# Reshaping a minibinder against pyridoxamine 5'-phosphate oxidase

The surface covered by this minibinder is a patchwork of helices, strands and loops on a pyridoxamine 5'-phosphate oxidase from Bacillota, with hydrophobic side chains lying among charged ones. The binder laid three helices and a loop across it, using 64 residues in all.

Target sequence: MRRRDREVKNPEEILAIMRKCDVCNVAFFDKEFPYVIPLNFGVEYENEEFTMYFHSSIAGKKLDLLQDNNKVAFSMSCSHNLITGDLACDCTMEFESVCGNGTIEILGEEEKMPALTKLMNHYQPGIEHKYDERLFKVVSVLKLNVNEIYGKRLKKKGM

Starting binder: MSEEEMLEEALEILIEILRELYGDKGMSEEEIEELAEEILESLEDGDENDPFIRLMIELQERNQ

Predicted starting complex, target first:
């Protein structure tokens, strides 16, 4: 049964949850089972669309899988806190989470620096990022265009 | 260039950068090579304690 009281629909609130998360778990299509890995990410919301940015190895399994099928799912969560009452039946687990799906494209050379800036802004906001250009041969940068996105939150009731 | 050759070049680039950053701070050549390999592996496998992010932060601070 779906808990509608936990839904977060406002994009600005969804973005706020995402900015509190450090890691996004991304599921890629693979052969028999999905391939799921944790990735650090950057996020933006512009023109009523969410976009996420990831860095990756210059070669490897993720890039190979994306050549076959660039559709992915993702999940992130944060703000976990077990709240106990005087009675065990009053226990609740606070959380915030965002899940969704979309498509990933591998960015070309001209797009790497702007995308890396958006990723680094997630972890170091408010500074001017400067890059050692040699690093552009070390990493690929992935852009996830979000198709569907769902926010959820459970905070302590009735206080 | 083959995928293997690209990964070898990436490793050598990481080693050069780490040597510049940590070589005169007491990190041995073996420790630098191990860190470069750790970073390259984390870019493929993922790592919640992301050493590439930490490298980017260190490089940013050095340039200030």
């Amino acid at each position: 049964m779906r808990r509608r009281d936990r839904e977060v629909k406002n994009p600005e609130e969804i973005l706020a949850i995402m900015r509190k998360c450090d890691v996004c778990n991304v599921a890629f299509f693979d052969k028999e089972f999905p391939y799921v890995i944790p990735l650090n990410f950057g996020v933006e919301y512009e023109n009523e669309e969410f976009t996420m940015y990831f860095h990756s190895s210059i070669a490897g399994k993720k890039l190979d899988l994306l050549q076959d099928n660039n559709k992915v799912a993702f999940s992130m969560s944060c703000s976990h806190n077990l709240i106990t009452g005087d009675l065990a039946c009053d226990c609740t687990m606070e959380f915030e989470s965002v899940c969704g799906n979309g498509t990933i494209e591998i960015l070309g050379e001209e797009e790497k620096m702007p995308a890396l800036t958006k990723l680094m802004n997630h972890y170091q906001p408010g500074i001017e990022h400067k890059y050692d250009e040699r690093l552009f041969k070390v990493v690929s940068v992935l852009k996830l265009n979000v198709n569907e996105i769902y926010g959820k939150r459970l905070k302590k009731k009735g206080m | 260039m083959s995928e293997e050759e690209m990964l070898e070049e990436a490793l050598e680039i990481l080693i050069e950068i780490l040597r510049e950053l940590y070589g005169d701070k007491g990190m041995s050549e073996e420790e630098i090579e191990e860190l470069a390999e750790e970073i390259l592996e984390s870019l493929e496998d993922g790592d919640e304690n992301d050493p590439f992010i930490r490298l980017m932060i260190e490089l940013q601070e050095r340039n200030q």

All structures and binding effects here are model predictions, and experiments might show something different. A script chose the changes. Each design was made from, and compared with, the best one so far, called the parent sequence. Changes always refer to binder residues.

## Design 1: E9F+E20K

Both glutamates sat on helix 1 and formed salt bridges, E9 with target K137 and E20 with target R134, although E20 also lay near the like-charged target D132. With E9F+E20K, the binder was predicted to bind less readily. F9 only grazed K137, and K20 found no lasting partner. Losing the charge pairs may have been costly, but the two effects could not be separated.

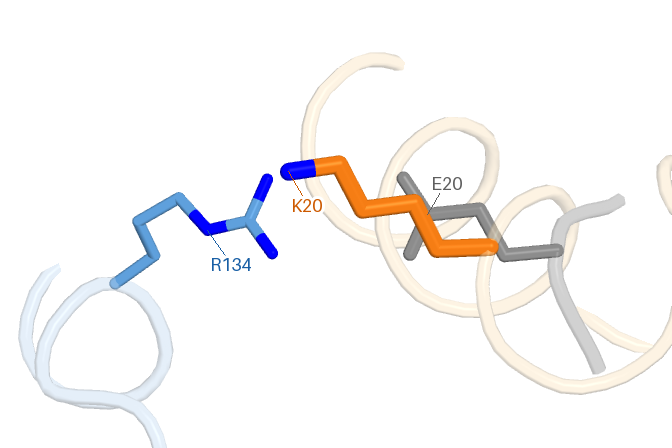
E20K near target R134, with the old side chain in gray, the new one in orange and target residues in blue. These views use one predicted model apiece and draw its polar contacts as dashes; the text counts only contacts that most of the models share.

## Design 2: L7F

L7, early in helix 1, rested against target A59. Predicted binding moved neither up nor down with L7F. The phenylalanine met the same alanine, whose small side chain probably offered a larger ring little extra surface.

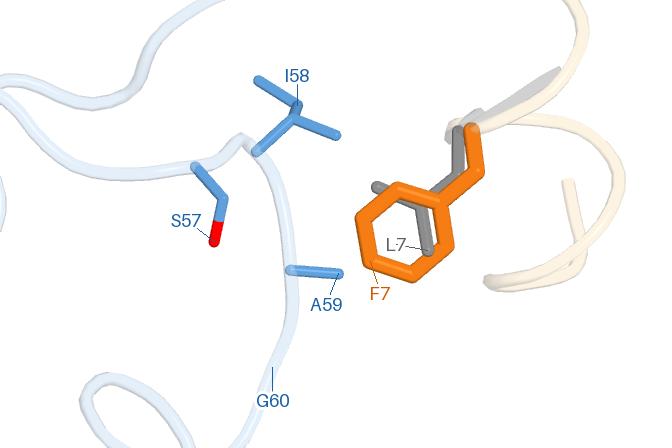
L7F beside target S57, I58, A59 and G60.

## Design 3: I17E

I17 on helix 1 lay against target D132, R134 and L135. I17E left modelled binding about unchanged. The glutamate still touched L135 and made a salt bridge with R134, but it also brought negative charge close to D132. Attraction and repulsion may have roughly cancelled.

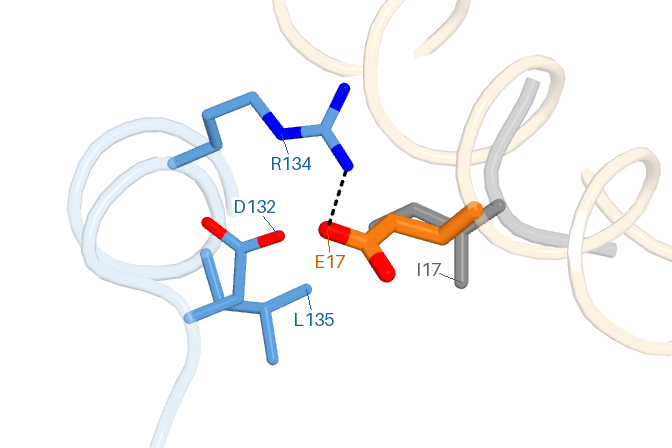
I17E with target D132, R134 and L135.

## Design 4: E9Y+L21V+L59V

On helix 1, E9 paired with target K137 and L21 had no regular target contact, while L59 on helix 3 brushed target L135. Together, the changes made the binder stickier in the prediction, and this became the parent sequence.

Y9 hardly reached K137, so that salt bridge appeared dispensable, and V21 stayed out of contact. V59 settled against target D132, while binder F52 and I53 reached target L135 and L119, respectively. Helix 3 may have seated better, though no single change could take the credit.

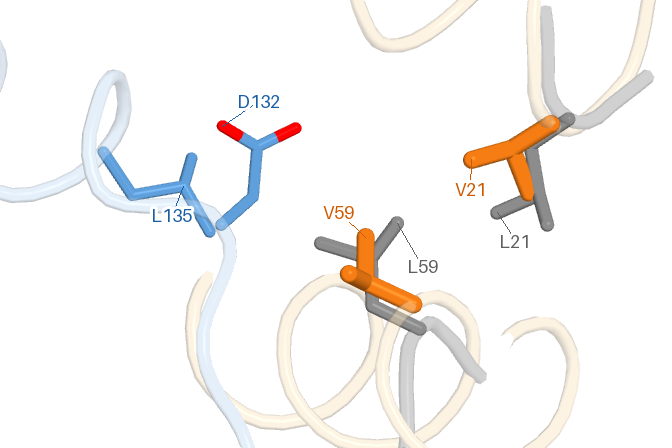
L59V and L21V, shown with target D132 and L135.

## Design 5: L14K+D45E+E48S

L14 on helix 1 touched target V138, D45 on helix 2 skimmed target I37, and E48 in the loop lay across target V23 and P38. The trio brought a large predicted loss of affinity. K14 put a charged side chain against the hydrophobic V138, E45 made only glancing contacts, and the short S48 gave up most of the glutamate's packing. Either the lysine or the serine could plausibly have hurt.

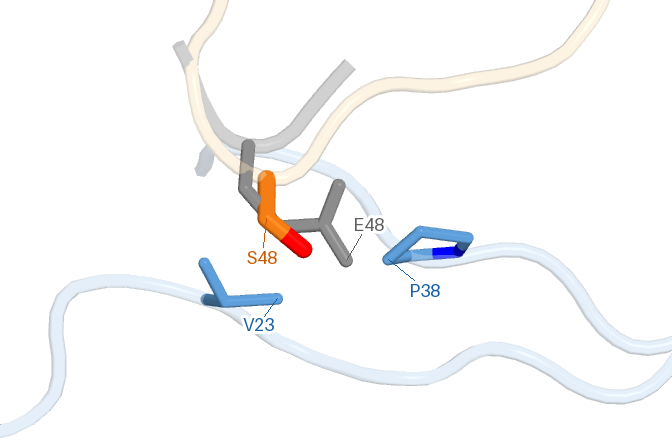
E48S next to target V23 and P38.

## Design 6: L43F

L43 on helix 2 nestled among target H55, S56, S57 and V139, and its backbone hydrogen-bonded to target S57 and K62. With L43F, the binder was expected to bind far less readily. The ring kept those contacts and added target V138, but binder L7 and E44 lost contacts along target A59 to K61. The extra bulk probably shifted how the binder sat.

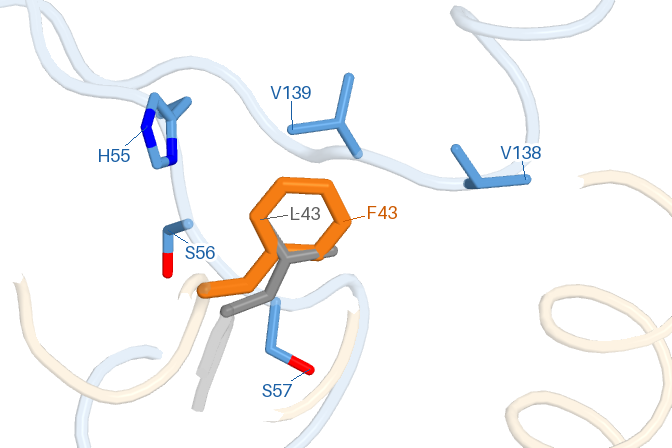
L43F among target H55, S56, S57, V138 and V139.

## Design 7: Q60S

Q60 on helix 3 leaned on target H129 and hydrogen-bonded to it and to the backbone of target K130. Computed binding went up with Q60S, which was carried forward. Serine let go of H129 but kept the backbone bond and lay against K130. A short polar side chain may make that bond with less flexibility to give up.

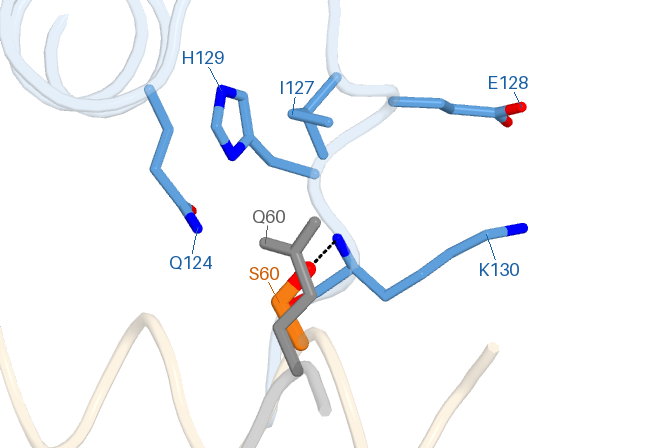
Q60S beside target Q124, I127, E128, H129 and K130.

## Design 8: A10M

A10 on helix 1 faced target V138. A10M weakened predicted binding. Methionine reached target I58 as well, but binder E3 and L7 both came away from target A59. The longer side chain seems to have propped the start of the helix off the surface.

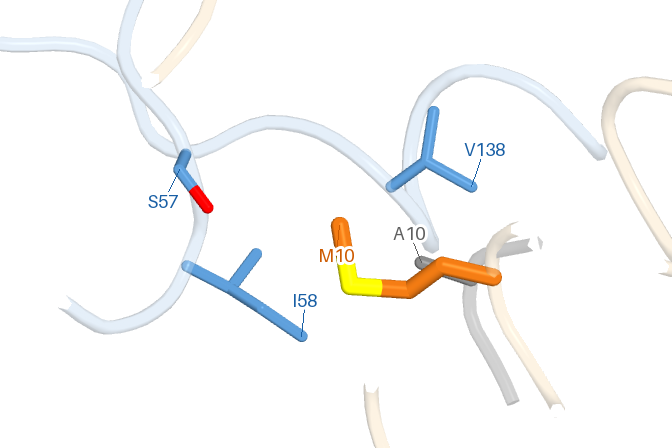
A10M with target S57, I58 and V138.

## Design 9: I13H+L55Q

I13 on helix 1 fitted against target R134, K137 and V138, and L55 on helix 3 lightly touched target L135. The pair left the modelled binder much less sticky. H13 made only faint contacts, Q55 made none that lasted, and binder L14 slipped off V138. Two hydrophobic side chains had turned polar, which likely eroded packing on this target helix.

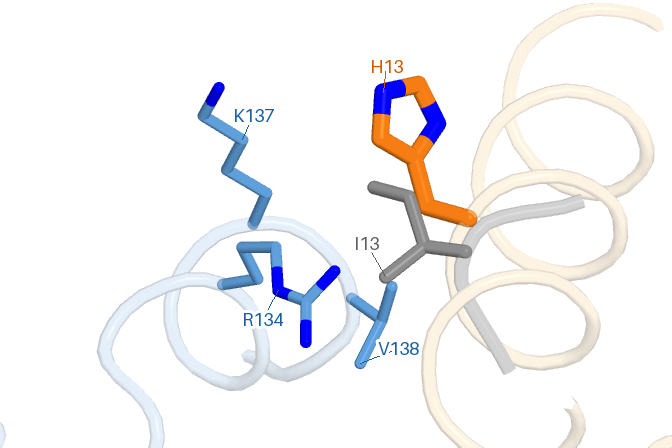
I13H near target R134, K137 and V138.

## Design 10: E3R+L14E+L55F

E3, at the start of helix 1, touched target A59 near the like-charged target D64. L14 met target V138, and L55 grazed target L135. The prediction pointed to a steep drop in affinity.

R3 removed the repulsion and reached target G60, while F55 gained contact with L135 as binder F52 lost it. E14 scarcely touched V138. As with L14K, a charge at this hydrophobic spot was a suspect, though neither was tested alone.

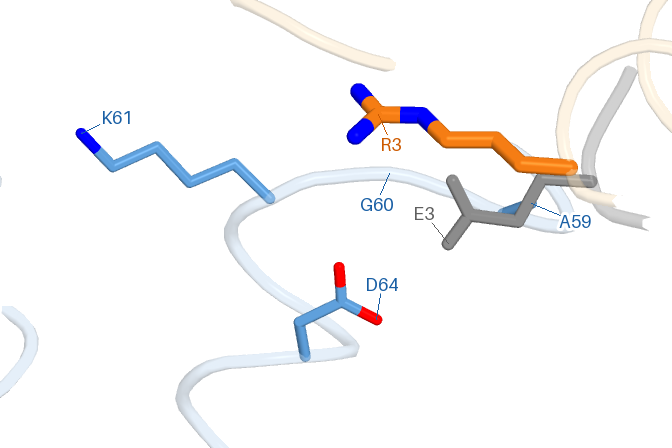
E3R beside target A59, G60, K61 and D64.

## Design 11: E3T+L7F+F52D

E3 and L7 both rested on target A59, and F52 on helix 3 covered target H55, L135 and V139. After these changes, the binder was predicted to bind much less readily. T3 stayed on A59, but F7 lost it. D52 hydrogen-bonded to H55 while abandoning L135 and V139. Since L7F alone had been neutral in an earlier parent sequence, replacing the ring at 52 with a charge seemed the likeliest cause.

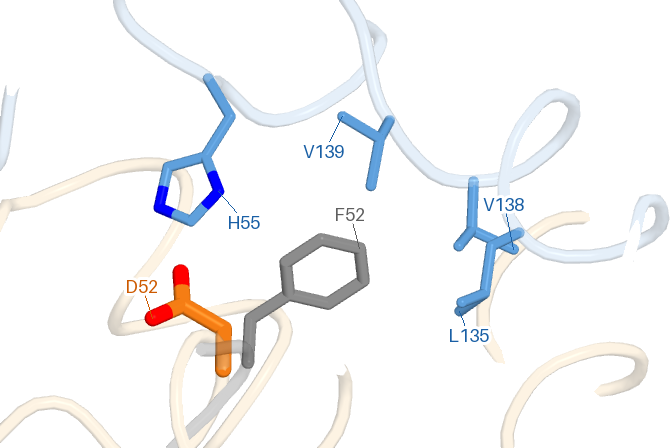
F52D with target H55, L135, V138 and V139.

## Design 12: E3D+I17V

E3 lay on target A59 near D64, and I17 touched target R134 and L135. Both changes shortened a side chain while keeping its character. Predicted binding rose, and the design became the parent sequence.

D3 and V17 kept the same partners, so their own contacts did not explain the gain. On helix 3, binder L55 closed in on L135 and V59 reached target Y131, perhaps reflecting a small adjustment in fit.

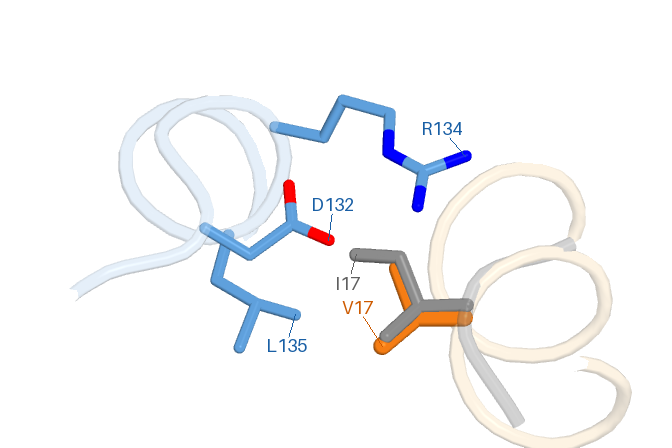
I17V alongside target D132, R134 and L135.

## Design 13: L55I

In this parent sequence, L55 sat against target L135. L55I weakened computed binding. Isoleucine only brushed L135, and binder V59 lost target Y131. The two side chains are equally large, so branching closer to the backbone probably gave a poorer fit.

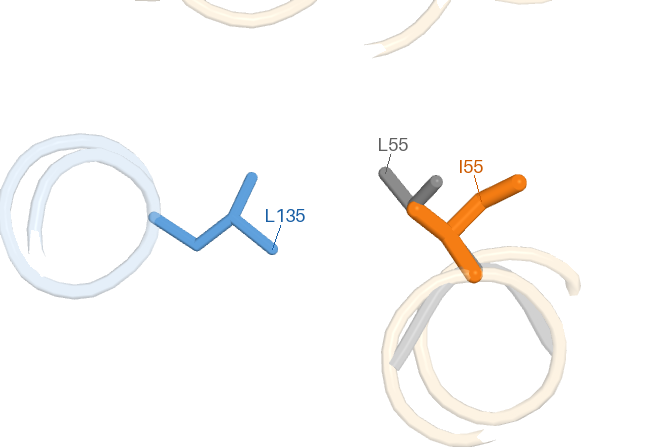
L55I next to target L135.

## Design 14: E20V+E48L

E20 held its salt bridge with target R134, and E48 lay over target V23 and P38. The pair made the binder less sticky in the model. L48 preserved both loop contacts, whereas V20 had no stable partner. Together with the earlier E20K design, this suggested that the bridge was worth having despite the nearby target D132.

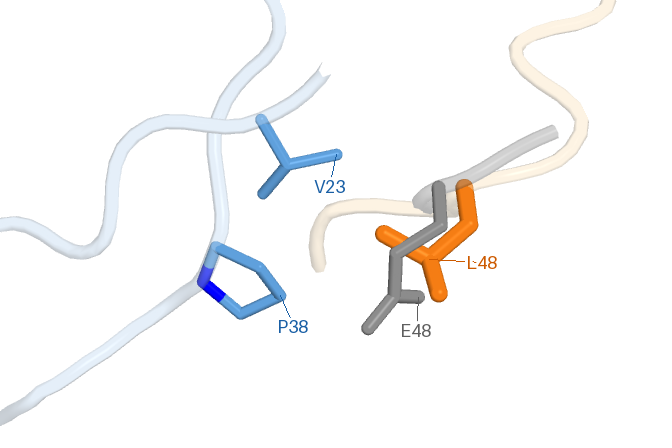
E48L against target V23 and P38.

## Design 15: V17L+L43Y+S60N

V17 touched target R134 and L135, L43 occupied the site formed by target H55 to S57 and V139, and S60 bonded to the backbone of target K130. Enlarging all three produced a large predicted affinity loss.

L17 traded R134 for target D132, and N60 added a bond to the backbone of target E128. Y43 bonded to the backbone of target V138 but lost its own backbone bond with S57. Given the L43F result, crowding at 43 was a reasonable suspect.

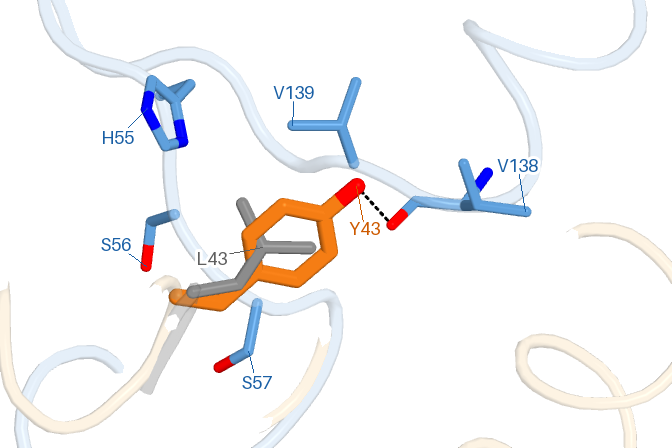
L43Y among target H55, S56, S57, V138 and V139.

## Design 16: E44K+D47L+S60A

E44 on helix 2 touched target G60, hydrogen-bonded to the backbone of target K61, and held target K62 through a salt bridge and a backbone bond. D47 in the loop skimmed target P38 and N40, and S60 bonded to target K130. With all three changed, the binder was expected to bind far less readily.

K44 kept only its backbone bond, and A60 had no hydroxyl to offer K130, although the L47 backbone bonded to N40. Positive charge near the target's lysines and the missing serine bond may both have contributed.

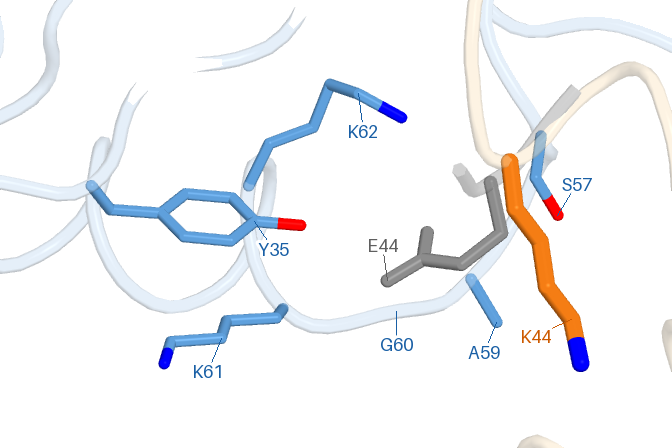
E44K with target Y35, S57, A59, G60, K61 and K62.

## Design 17: E44I+I53L

E44 again started out engaging target G60 to K62, while I53 on helix 3 touched target N40, H55, L119 and Y123. Predicted binding showed no clear movement either way.

I44 lost the salt bridge but kept the backbone bond to K62 and leaned on target S57. L53 retained only N40 and Y123. A new backbone bond between binder D47 and target P38 may have compensated, and the K62 salt bridge did not appear essential.

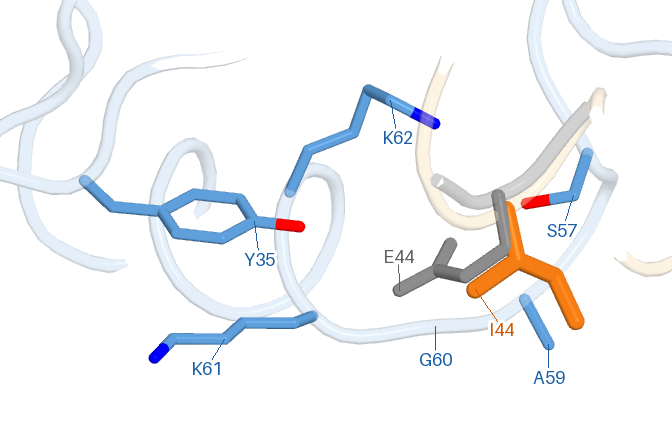
E44I with target Y35, S57, A59, G60, K61 and K62.

## Design 18: L43F+D47E

L43 sat among target H55 to S57 and V139, and D47 made slight contact with target P38 and N40. L43F+D47E weakened modelled binding. The E47 backbone bonded to N40, but F43 lost the backbone bond with S57, and binder E48 left target V23 and P38. Once more, a ring at 43 seemed to disturb its surroundings.

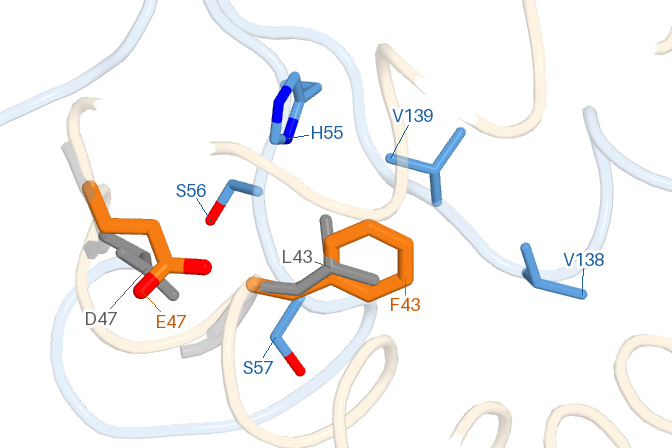
L43F and D47E, shown with target H55, S56, S57, V138 and V139.

## Design 19: E16D+V17Q+E44V

E16 on helix 1 formed a salt bridge with target R134, V17 touched R134 and L135, and E44 engaged target G60 to K62. The combination made the binder far less sticky in the prediction.

The shorter D16 lost its bridge, and Q17 left R134 to hydrogen-bond with target D132. V44 behaved much like the tolerated I44. That made the loosened hold on R134 a plausible cause, though design 17 had also lost the E16 bridge without a net penalty.

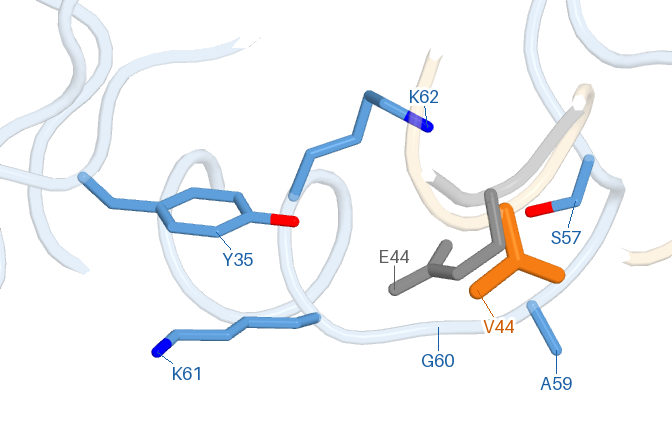
E44V with target Y35, S57, A59, G60, K61 and K62.

## The final binder

The best sequence was design 12, which carried E3D+E9Y+I17V+L21V+L59V+Q60S. It was predicted to bind far better than the starting binder, and its interface was modelled with confidence.

Final binder: MSDEEMLEYALEILIEVLREVYGDKGMSEEEIEELAEEILESLEDGDENDPFIRLMIEVSERNQ

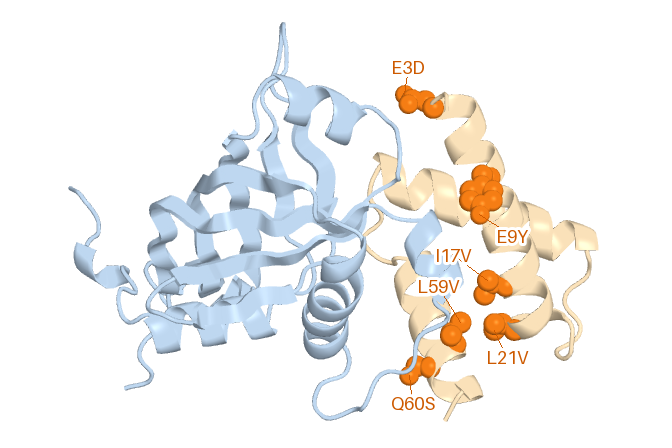
The final complex, with the target in pale blue, the binder in pale orange and side chains that differ from the start as orange spheres.

## What this target wants

The predictions favor closely fitting hydrophobic side chains over target L135, V138 and V139. On the binder, that means a small A10, aliphatic I13 and L14, a compact V17, the ring of F52 and leucine at 55. They also favor leucine at 43, with its backbone bonded to target S57 and K62.

Around that core, the predictions favor glutamates at binder positions 16 and 20 facing target R134, and serine at 60 bonding to the backbone of target K130. Positions 7, 9, 44 and 53 appear more forgiving. Much of this evidence came from combined changes, so it is firmest at 10, 43, 55 and 60, where single changes moved the outcome.

The changes to avoid, by these predictions, are rings at 43, extra length at 10, isoleucine at 55, and probably polar or charged side chains at 13, 14 and 52. A larger side chain that reached one more target residue often cost contacts elsewhere, while every predicted improvement included a side chain getting smaller.